The starting design is a helical minibinder of 75 residues, modelled against a DUF6883 domain-containing protein from the Microgenomates group.

Target sequence: MYYVVGMKLPNGEVALVSTKKIKNYLLSIEHPVGKLKAKFFNTTGFSQKDAKKLEQLLLKIAAENELTEITSSEYGKKYIIEGTIKSSKGKSVRIQTIWIVETGKTRPRFITAYPV

Starting binder sequence: MSIEELHRKAARAYVKVNLGADPDEAAEEIYKLALEEFGSEEKALQVAEKFFDLYRKGLRESFDEEMLELLRELQ

Predicted starting complex, target first:
């Protein structure tokens, strides 16, 4: 585990986010497990129809925000980035986002997010 | 399956997510296994929530004890 100062996600401007995961898991109150996170995002003002909006906010965090943590393993590097999101109807809330650059790859991929 | 086997599978998933595997996919797998064991969506969700909590805390040393305690409580 590394503490970083002033570093950003390598290749964050070309990060990958699965729209399917956002729509069908993170924002789905019908998903048996994903509903735990969907309840949070719904309270913040994001529903399934807002999947692309949330994706863009996550991509912006990946491109612009400073890292809070890096973890390395044989599978790659895991990067943790905190950021603030605000929906068109909602309040601003802070989230922790998790990204991975797999061994042998260059583009970071979104794993998941949590409320802070 | 037994709670001992469920515990072992959860522990293996915990190691993997701490090495970079997707914690959401792991939680889905753990939920399904817990649902098979307990026959209760409420209990299965509690197991998945505990897995997420321990992942966020990063407390590898306490995972075995805390998860096993929950599983014994739910059986």
């Amino acid at each position: 585990m590394y503490y970083v100062v002033g570093m950003k996600l390598p290749n964050g401007e070309v990060a990958l986010v699965s729209t399917k995961k956002i729509k069908n898991y993170l924002l789905s109150i019908e998903h048996p497990v994903g509903k735990l996170k969907a309840k949070f995002f719904n309270t913040t003002g994001f529903s399934q129809k807002d999947a692309k909006k949330l994706e863009q906010l996550l991509l912006k965090i990946a491109a612009e925000n400073e890292l809070t943590e890096i973890t390395s393993s044989e599978y790659g590097k895991k990067y943790i980035i905190e950021g603030t999101i605000k929906s068109s109807k909602g309040k601003s809330v802070r989230i922790q986002t998790i990204w991975i650059v797999e061994t042998g790859k260059t583009r970071p991929r979104f794993i998941t997010a949590y409320p802070v | 399956m037994s709670i001992e086997e469920l515990h072992r599978k959860a522990a293996r998933a915990y190691v993997k997510v701490n090495l970079g595997a997707d914690p959401d996919e792991a939680a889905e797998e753990i939920y399904k296994l817990a649902l098979e064991e307990f026959g209760s969506e409420e209990k299965a969700l509690q197991v998945a929530e505990k897995f997420f909590d321990l992942y966020r805390k990063g407390l590898r040393e306490s995972f075995d004890e805390e998860m096993l305690e929950l599983l014994r409580e739910l059986q």

The binder's second and third helices lie across a surface made of target helices, strands and loops. Binder Asp24 forms salt bridges with target Lys21 and Lys37 and hydrogen bonds with target Tyr25 and Thr112, while neighbouring Asp22 also pairs with that Lys21. The third helix rests against target Val33, Leu36 and Tyr114, and Leu19 of the first helix reaches target Ser73 and Tyr75. All structures and binding effects described here are computed, and none has been measured. Each round makes substitutions in the best design so far and is judged against it.

Round 1 tries D24N+A48S, which is predicted to weaken binding greatly. The calculation can no longer place the binder reliably. Asparagine keeps the shape of Asp24 but lacks the charge that pairs with target Lys21 and Lys37, while serine puts a hydroxyl near nonpolar target Val33. The lost charge is a plausible cause, though the pair cannot be separated.

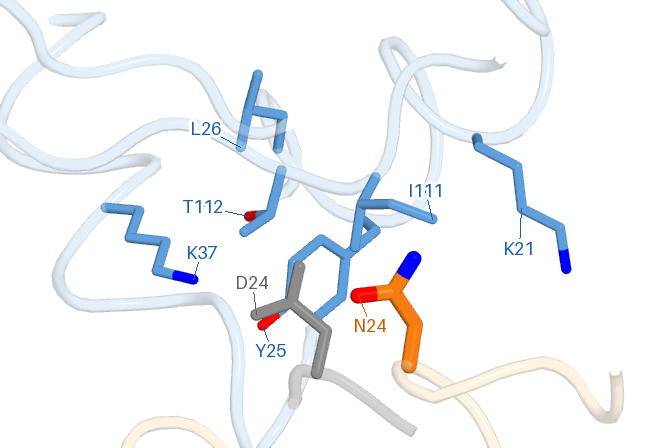
D24N is shown near target Lys21, Tyr25, Lys37 and Thr112, with the old side chain gray, the new one orange and target residues blue. Throughout, dashed lines are the polar contacts of just the one model drawn; the description keeps to bonds found in a majority of the models.

In round 2, Y31F+E49P is strongly disfavored by the calculation and yields no dependable complex. Binder Tyr31, which lies against target Pro32 and Val33, loses only its hydroxyl. Glu49, which rests on target Leu36, becomes a proline within the third helix. Proline cannot donate a backbone hydrogen bond, so helix distortion is the likelier explanation.

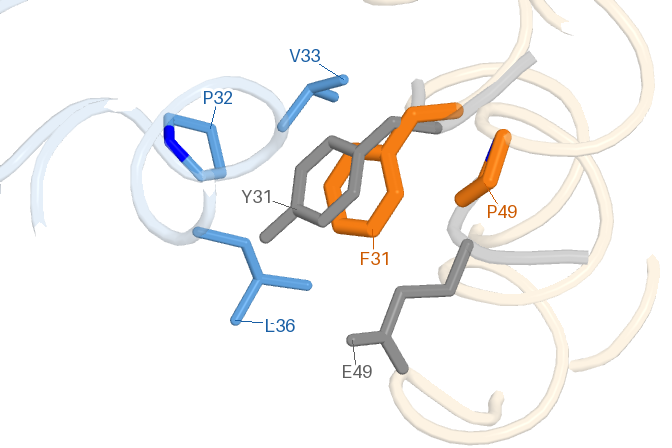
Y31F+E49P is shown with target Pro32, Val33 and Leu36.

Round 3 brings V17A+F52L, predicted to strengthen binding. Binder Val17 only grazes target Lys78, and alanine has no lasting contact. Phe52 presses against target Val33, Leu36 and Lys37, whereas leucine lightly touches target Tyr25, Val33 and Tyr114. Binder Ala48 now settles on target Val33, so the smaller side chain at 52 may let the helix seat better. Both substitutions are carried forward.

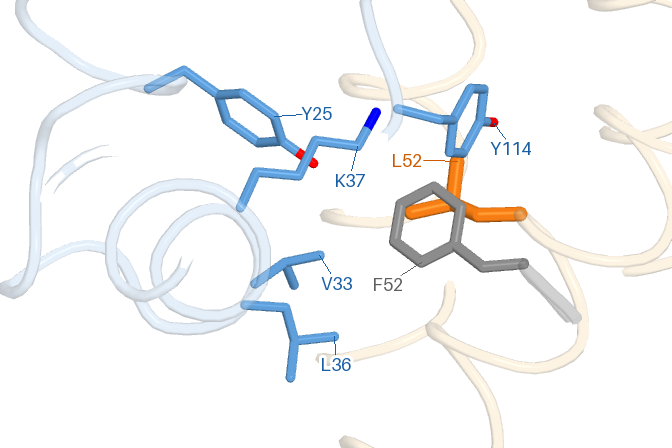
F52L is shown among target Tyr25, Val33, Leu36, Lys37 and Tyr114.

D24F, in round 4, is predicted to weaken binding severely, leaving the binder without a credible position. This single substitution shows that position 24 matters in its own right. A phenyl ring can replace neither the salt bridges to target Lys21 and Lys37 nor the hydrogen bonds to target Tyr25 and Thr112, and it may also crowd the site.

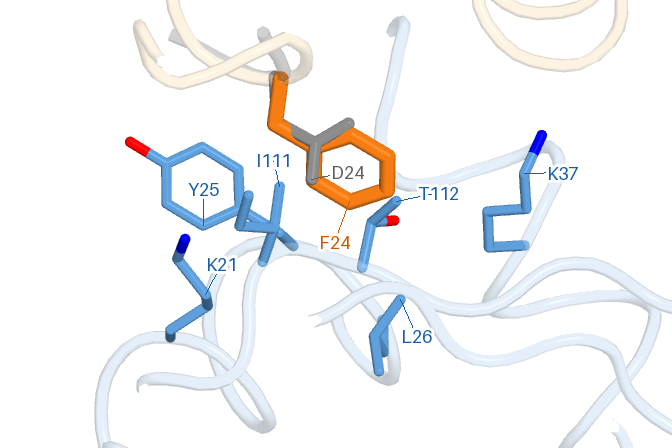
D24F is shown with target Lys21, Tyr25, Lys37 and Thr112.

The calculation heavily disfavors A27I+E49I in round 5, and the binding arrangement becomes uncertain. Binder Ala27 just reaches target Val33, and Glu49 lies on target Leu36. Isoleucine might seem to suit these nonpolar partners, but its branched side chain needs room close to the backbone. Crowding at position 27 is one possible reading.

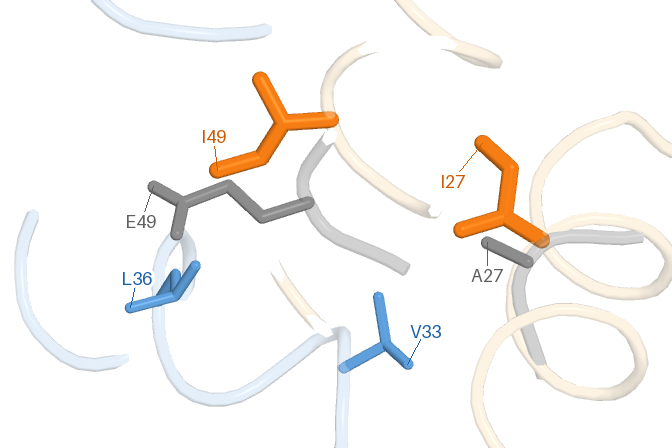
A27I+E49I is shown beside target Val33 and Leu36.

Round 6 makes A21G+D64S, and binding is predicted to strengthen greatly. Neither original residue has a steady contact with the target, nor does Ser64. However, the backbones of binder Gly21 and Ala17 now hydrogen bond to target Lys78. Glycine may let the loop after the first helix turn more comfortably, although a contribution from Ser64 cannot be excluded. The pair joins the best design so far.

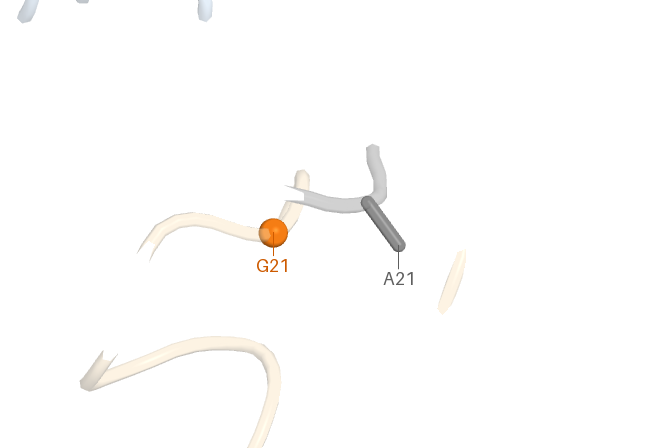
A21G is shown with no target residue close enough to be drawn.

With D24N+L45A, round 7 is predicted to weaken binding sharply, and no trustworthy complex emerges. Position 24 again loses the charge that faces target Lys21 and Lys37, while alanine removes most of the side chain that binder Leu45 lays against target Lys35 and Leu36. Both appearances of Asn24 fit a need for charge, but neither tests it alone.

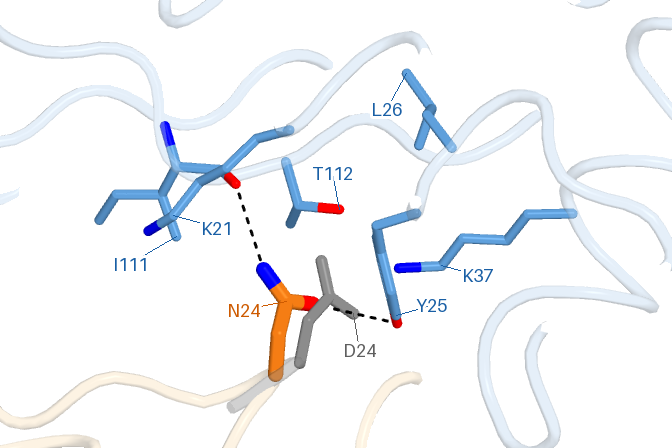
D24N is shown with target Lys21, Tyr25, Lys37 and Thr112.

Round 8 combines D22N+A48S, which the calculation strongly disfavors. Where the binder sits is again unclear. Binder Asp22 pairs with target Lys21 and touches target Ile111, and asparagine cannot keep that salt bridge. Ala48 by now rests on target Val33, a poor partner for a serine hydroxyl. Either change could be responsible.

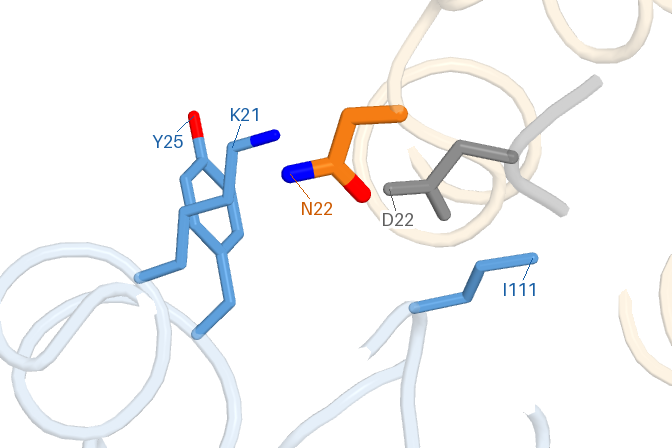
D22N is shown near target Lys21, Tyr25 and Ile111.

A17P+E49V is predicted to weaken binding in round 9. Binder Pro17 retains the backbone hydrogen bond to target Lys78, but Gly21 loses its own, and Leu19 loses its bond to target Ser73. Val49 only brushes target Leu36, against which the longer glutamate lies. Proline may disturb the end of the first helix, with thinner packing at 49 adding to the cost.

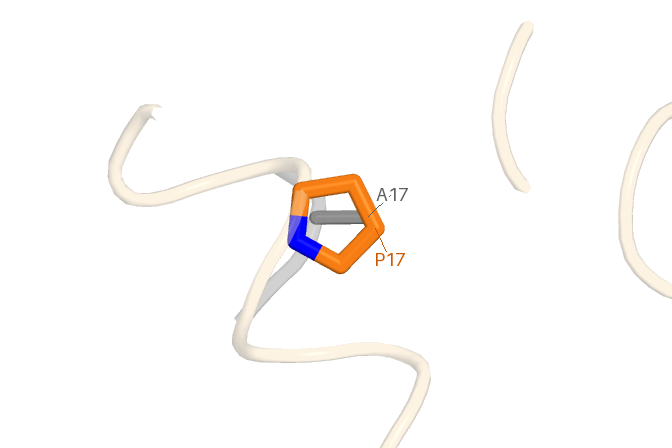
A17P is shown without target residues, since none lies close enough.

Round 10 introduces G20I+A27L, with a large predicted weakening of binding. Both side chains gain contact: binder Ile20 meets target Tyr75, Gly76 and Ile100, and Leu27 meets target Val33. Binder Asn18 also gains a backbone bond to target Lys78, and Pro23 packs on target Thr112. Yet the backbone bonds of binder Leu19 and Gly21 disappear, as does the packing of Ala48. The added bulk seems to shift the binder at the expense of existing interactions.

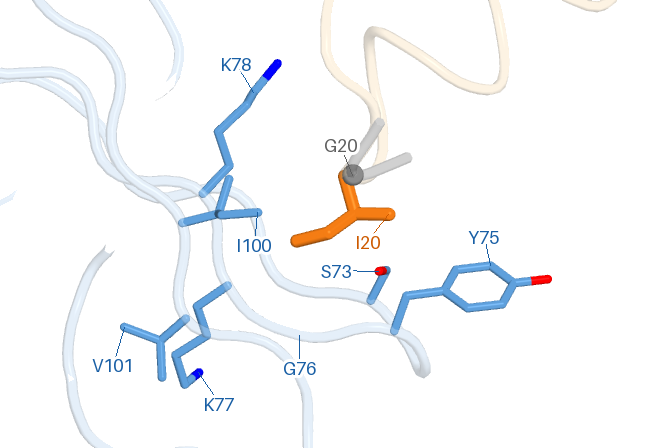
G20I is shown with target Ser73, Tyr75, Gly76, Lys78 and Ile100.

In round 11, Y55H is favored by the calculation. Binder Tyr55 hydrogen bonds to target Lys78 and lies against target Tyr114; the shorter histidine both packs against Tyr114 and hydrogen bonds to it. Binder Leu52 also closes on that ring, and Pro23 on target Thr112. The backbone link to target Lys78 passes from binder Ala17 and Gly21 to Asn18. A closer fit around target Tyr114 probably explains the gain, and His55 is kept.

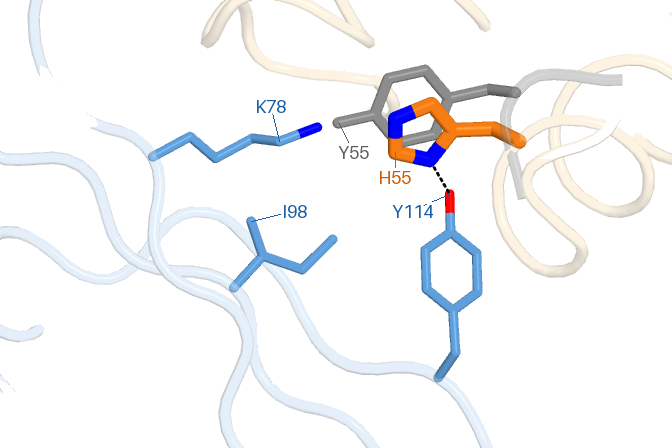
Y55H is shown with target Lys78, Ile98 and Tyr114.

Round 12 tests D24G, which is predicted to weaken binding drastically and leaves no reliable model of the complex. Glycine cannot crowd the site, so bulk is not a common explanation for the results at this position. What asparagine, phenylalanine and glycine all lack is a carboxylate to place between target Lys21 and Lys37.

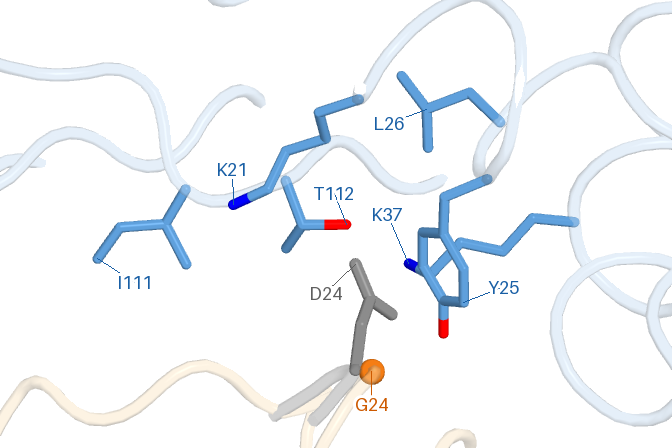
D24G is shown with target Lys21, Tyr25, Lys37 and Thr112.

P23V leaves predicted binding about the same in round 13. Binder Pro23 touches target Ile111 and Thr112, while valine keeps only Thr112, and binder Asp22 also slips away from Ile111. These contacts with Ile111 appear to contribute little. Proline stays.

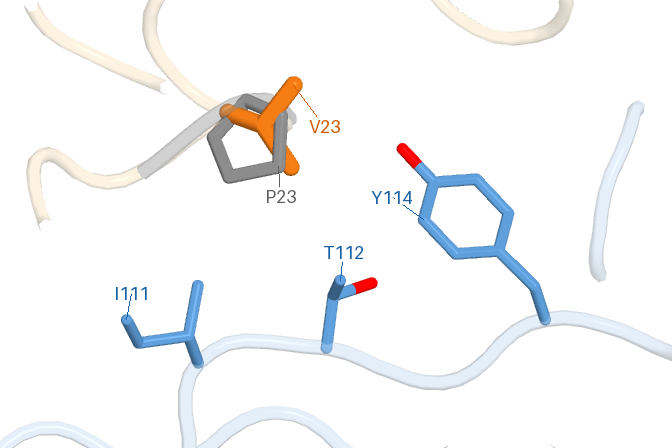
P23V is shown beside target Ile111, Thr112 and Tyr114.

The calculation is essentially indifferent to R60T+L68M in round 14. Threonine removes the positive charge that binder Arg60 holds near target Lys78, and makes no steady contact itself. Position 68 stays clear of the target as either leucine or methionine. Any repulsion from the arginine is probably mild, and neither substitution is retained.

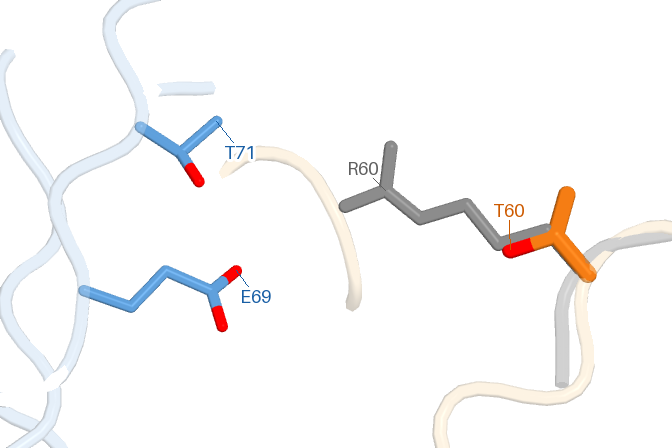
R60T is shown near target Glu69 and Thr71.

Round 15, N18M+L52Q, is disfavored by the calculation. Binder Met18 preserves the bond to target Lys78, which comes from the backbone. Gln52 gives up leucine's packing on target Tyr114 and hydrogen bonds to target Tyr25 instead. Meanwhile, binder Asp24 loses its bond to Tyr25, and Ala48 leaves target Val33. The new polar group may compete with Asp24 while filling a nonpolar space poorly.

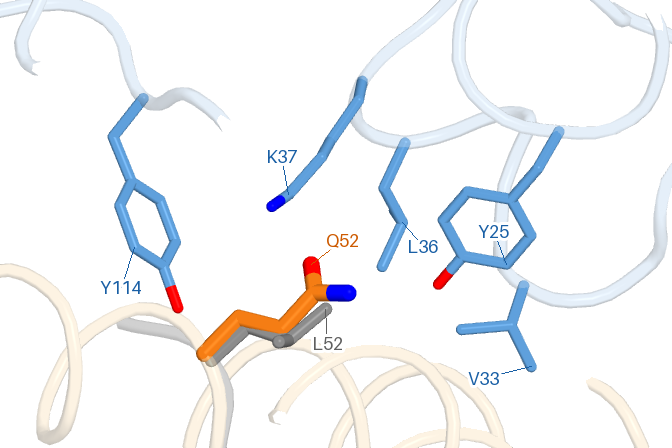
L52Q is shown among target Tyr25, Val33, Leu36, Lys37 and Tyr114.

Predicted binding holds steady with L19M in round 16. Methionine reproduces both leucine's packing on target Ser73 and Tyr75 and its backbone bond to Ser73. Binder Ala17 regains a bond to target Lys78, while Lys16 loses touch with target Tyr75. Either flexible nonpolar side chain seems to serve, and leucine remains.

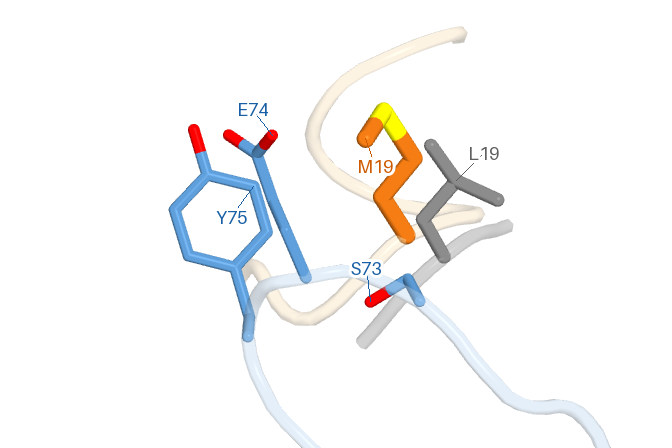
L19M is shown with target Ser73, Glu74 and Tyr75.

In round 17, D22H+L45M is predicted to weaken binding greatly. Binder Met45 keeps leucine's contacts with target Lys35 and Leu36, but His22 loses target Lys21 and Ile111 and merely skims target Arg109. Binder Glu25 picks up a salt bridge to target Lys21, while Lys16 and Leu52 lose their packing on target Tyr75 and Tyr114. Loss of Asp22 is the likelier cause, in keeping with round 8.

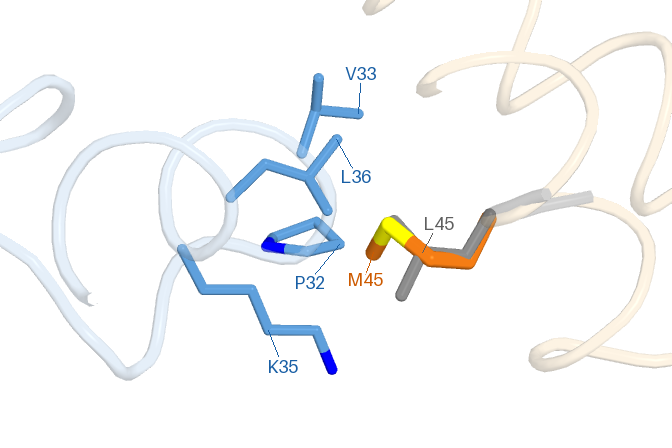
L45M is shown with target Pro32, Val33, Lys35 and Leu36.

Round 18 pairs L19F+E28K and is predicted to weaken binding. Binder Phe19 keeps the backbone bond to target Ser73 but trades contact with target Tyr75 for Thr71. Lys28 still lies against target Tyr25, His31 and Val33, yet lacks glutamate's hydrogen bond to His31 and brings positive charge to a lysine-rich surface. Binder Lys16 and Ala48 also lose their packing. Either substitution could account for the decline.

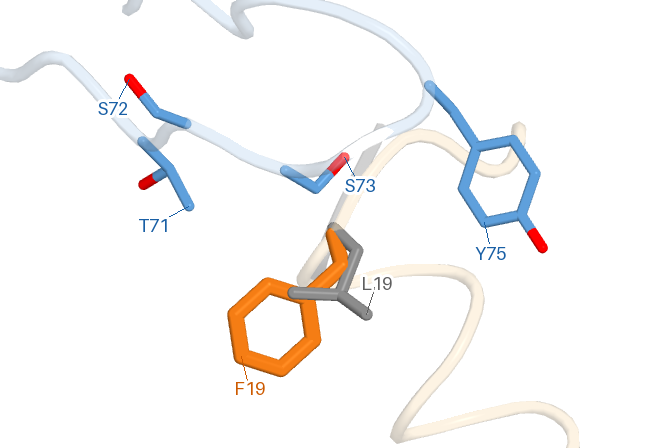
L19F is shown with target Thr71, Ser73 and Tyr75.

The calculation disfavors E49Q+L52E in round 19. Binder Gln49 still touches target Leu36, and Glu52 still touches target Tyr114. However, binder Asp24 loses its bond to target Tyr25 and Ala48 loses target Val33, just as with Gln52. The recurrence suggests that a polar side chain at 52 unsettles its neighbours, though neither variant is tested alone.

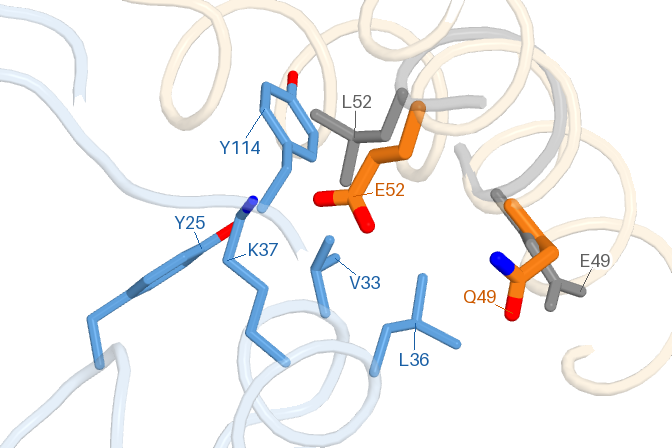
E49Q+L52E is shown with target Tyr25, Val33, Leu36, Lys37 and Tyr114.

The best design overall is the one from round 11, carrying V17A+A21G+F52L+Y55H+D64S. It is predicted to bind much more strongly than the starting design, with a confidently modelled interface.

Final binder sequence: MSIEELHRKAARAYVKANLGGDPDEAAEEIYKLALEEFGSEEKALQVAEKFLDLHRKGLRESFSEEMLELLRELQ

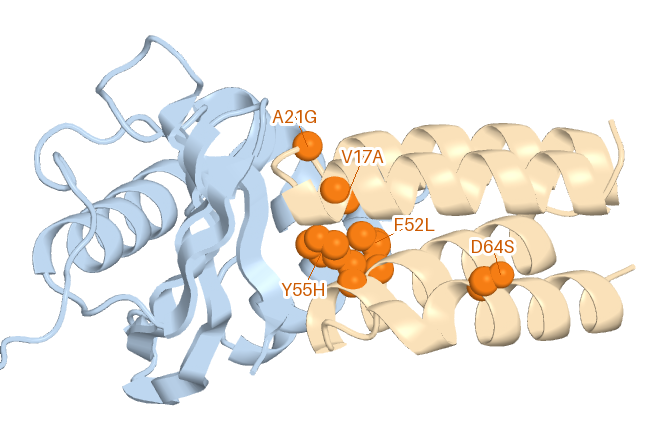
The whole final complex is shown with the target pale blue, the binder pale orange and the side chains that differ from the start as orange spheres.

The predictions favor, above all, an aspartate at binder position 24, bridging target Lys21 and Lys37 and hydrogen bonding to target Tyr25 and Thr112. Paired substitutions give less direct support for Asp22 beside target Lys21 and for Glu28 beside target His31. Around this polar centre, the calculation prefers modest side chains: alanine at binder positions 27 and 48 against target Val33, and nonpolar leucine at 52 with histidine at 55 against target Tyr114. Binder Tyr31, Leu45 and Glu49 cover the target patch from Pro32 to Leu36, although their individual contributions are unresolved.

At the other edge, the favored designs have leucine or methionine at binder position 19, glycines at 20 and 21, and backbone hydrogen bonds to target Ser73 and Lys78. Position 23 accepts valine, and positions 60 and 68 appear tolerant. The changes to avoid, on these predictions, are removing the acidic anchors, placing proline within the first or third helix, enlarging positions 20 and 27, and making positions 48 or 52 polar. Only the warning about Asp24 rests on single substitutions; the others are inferred from pairs.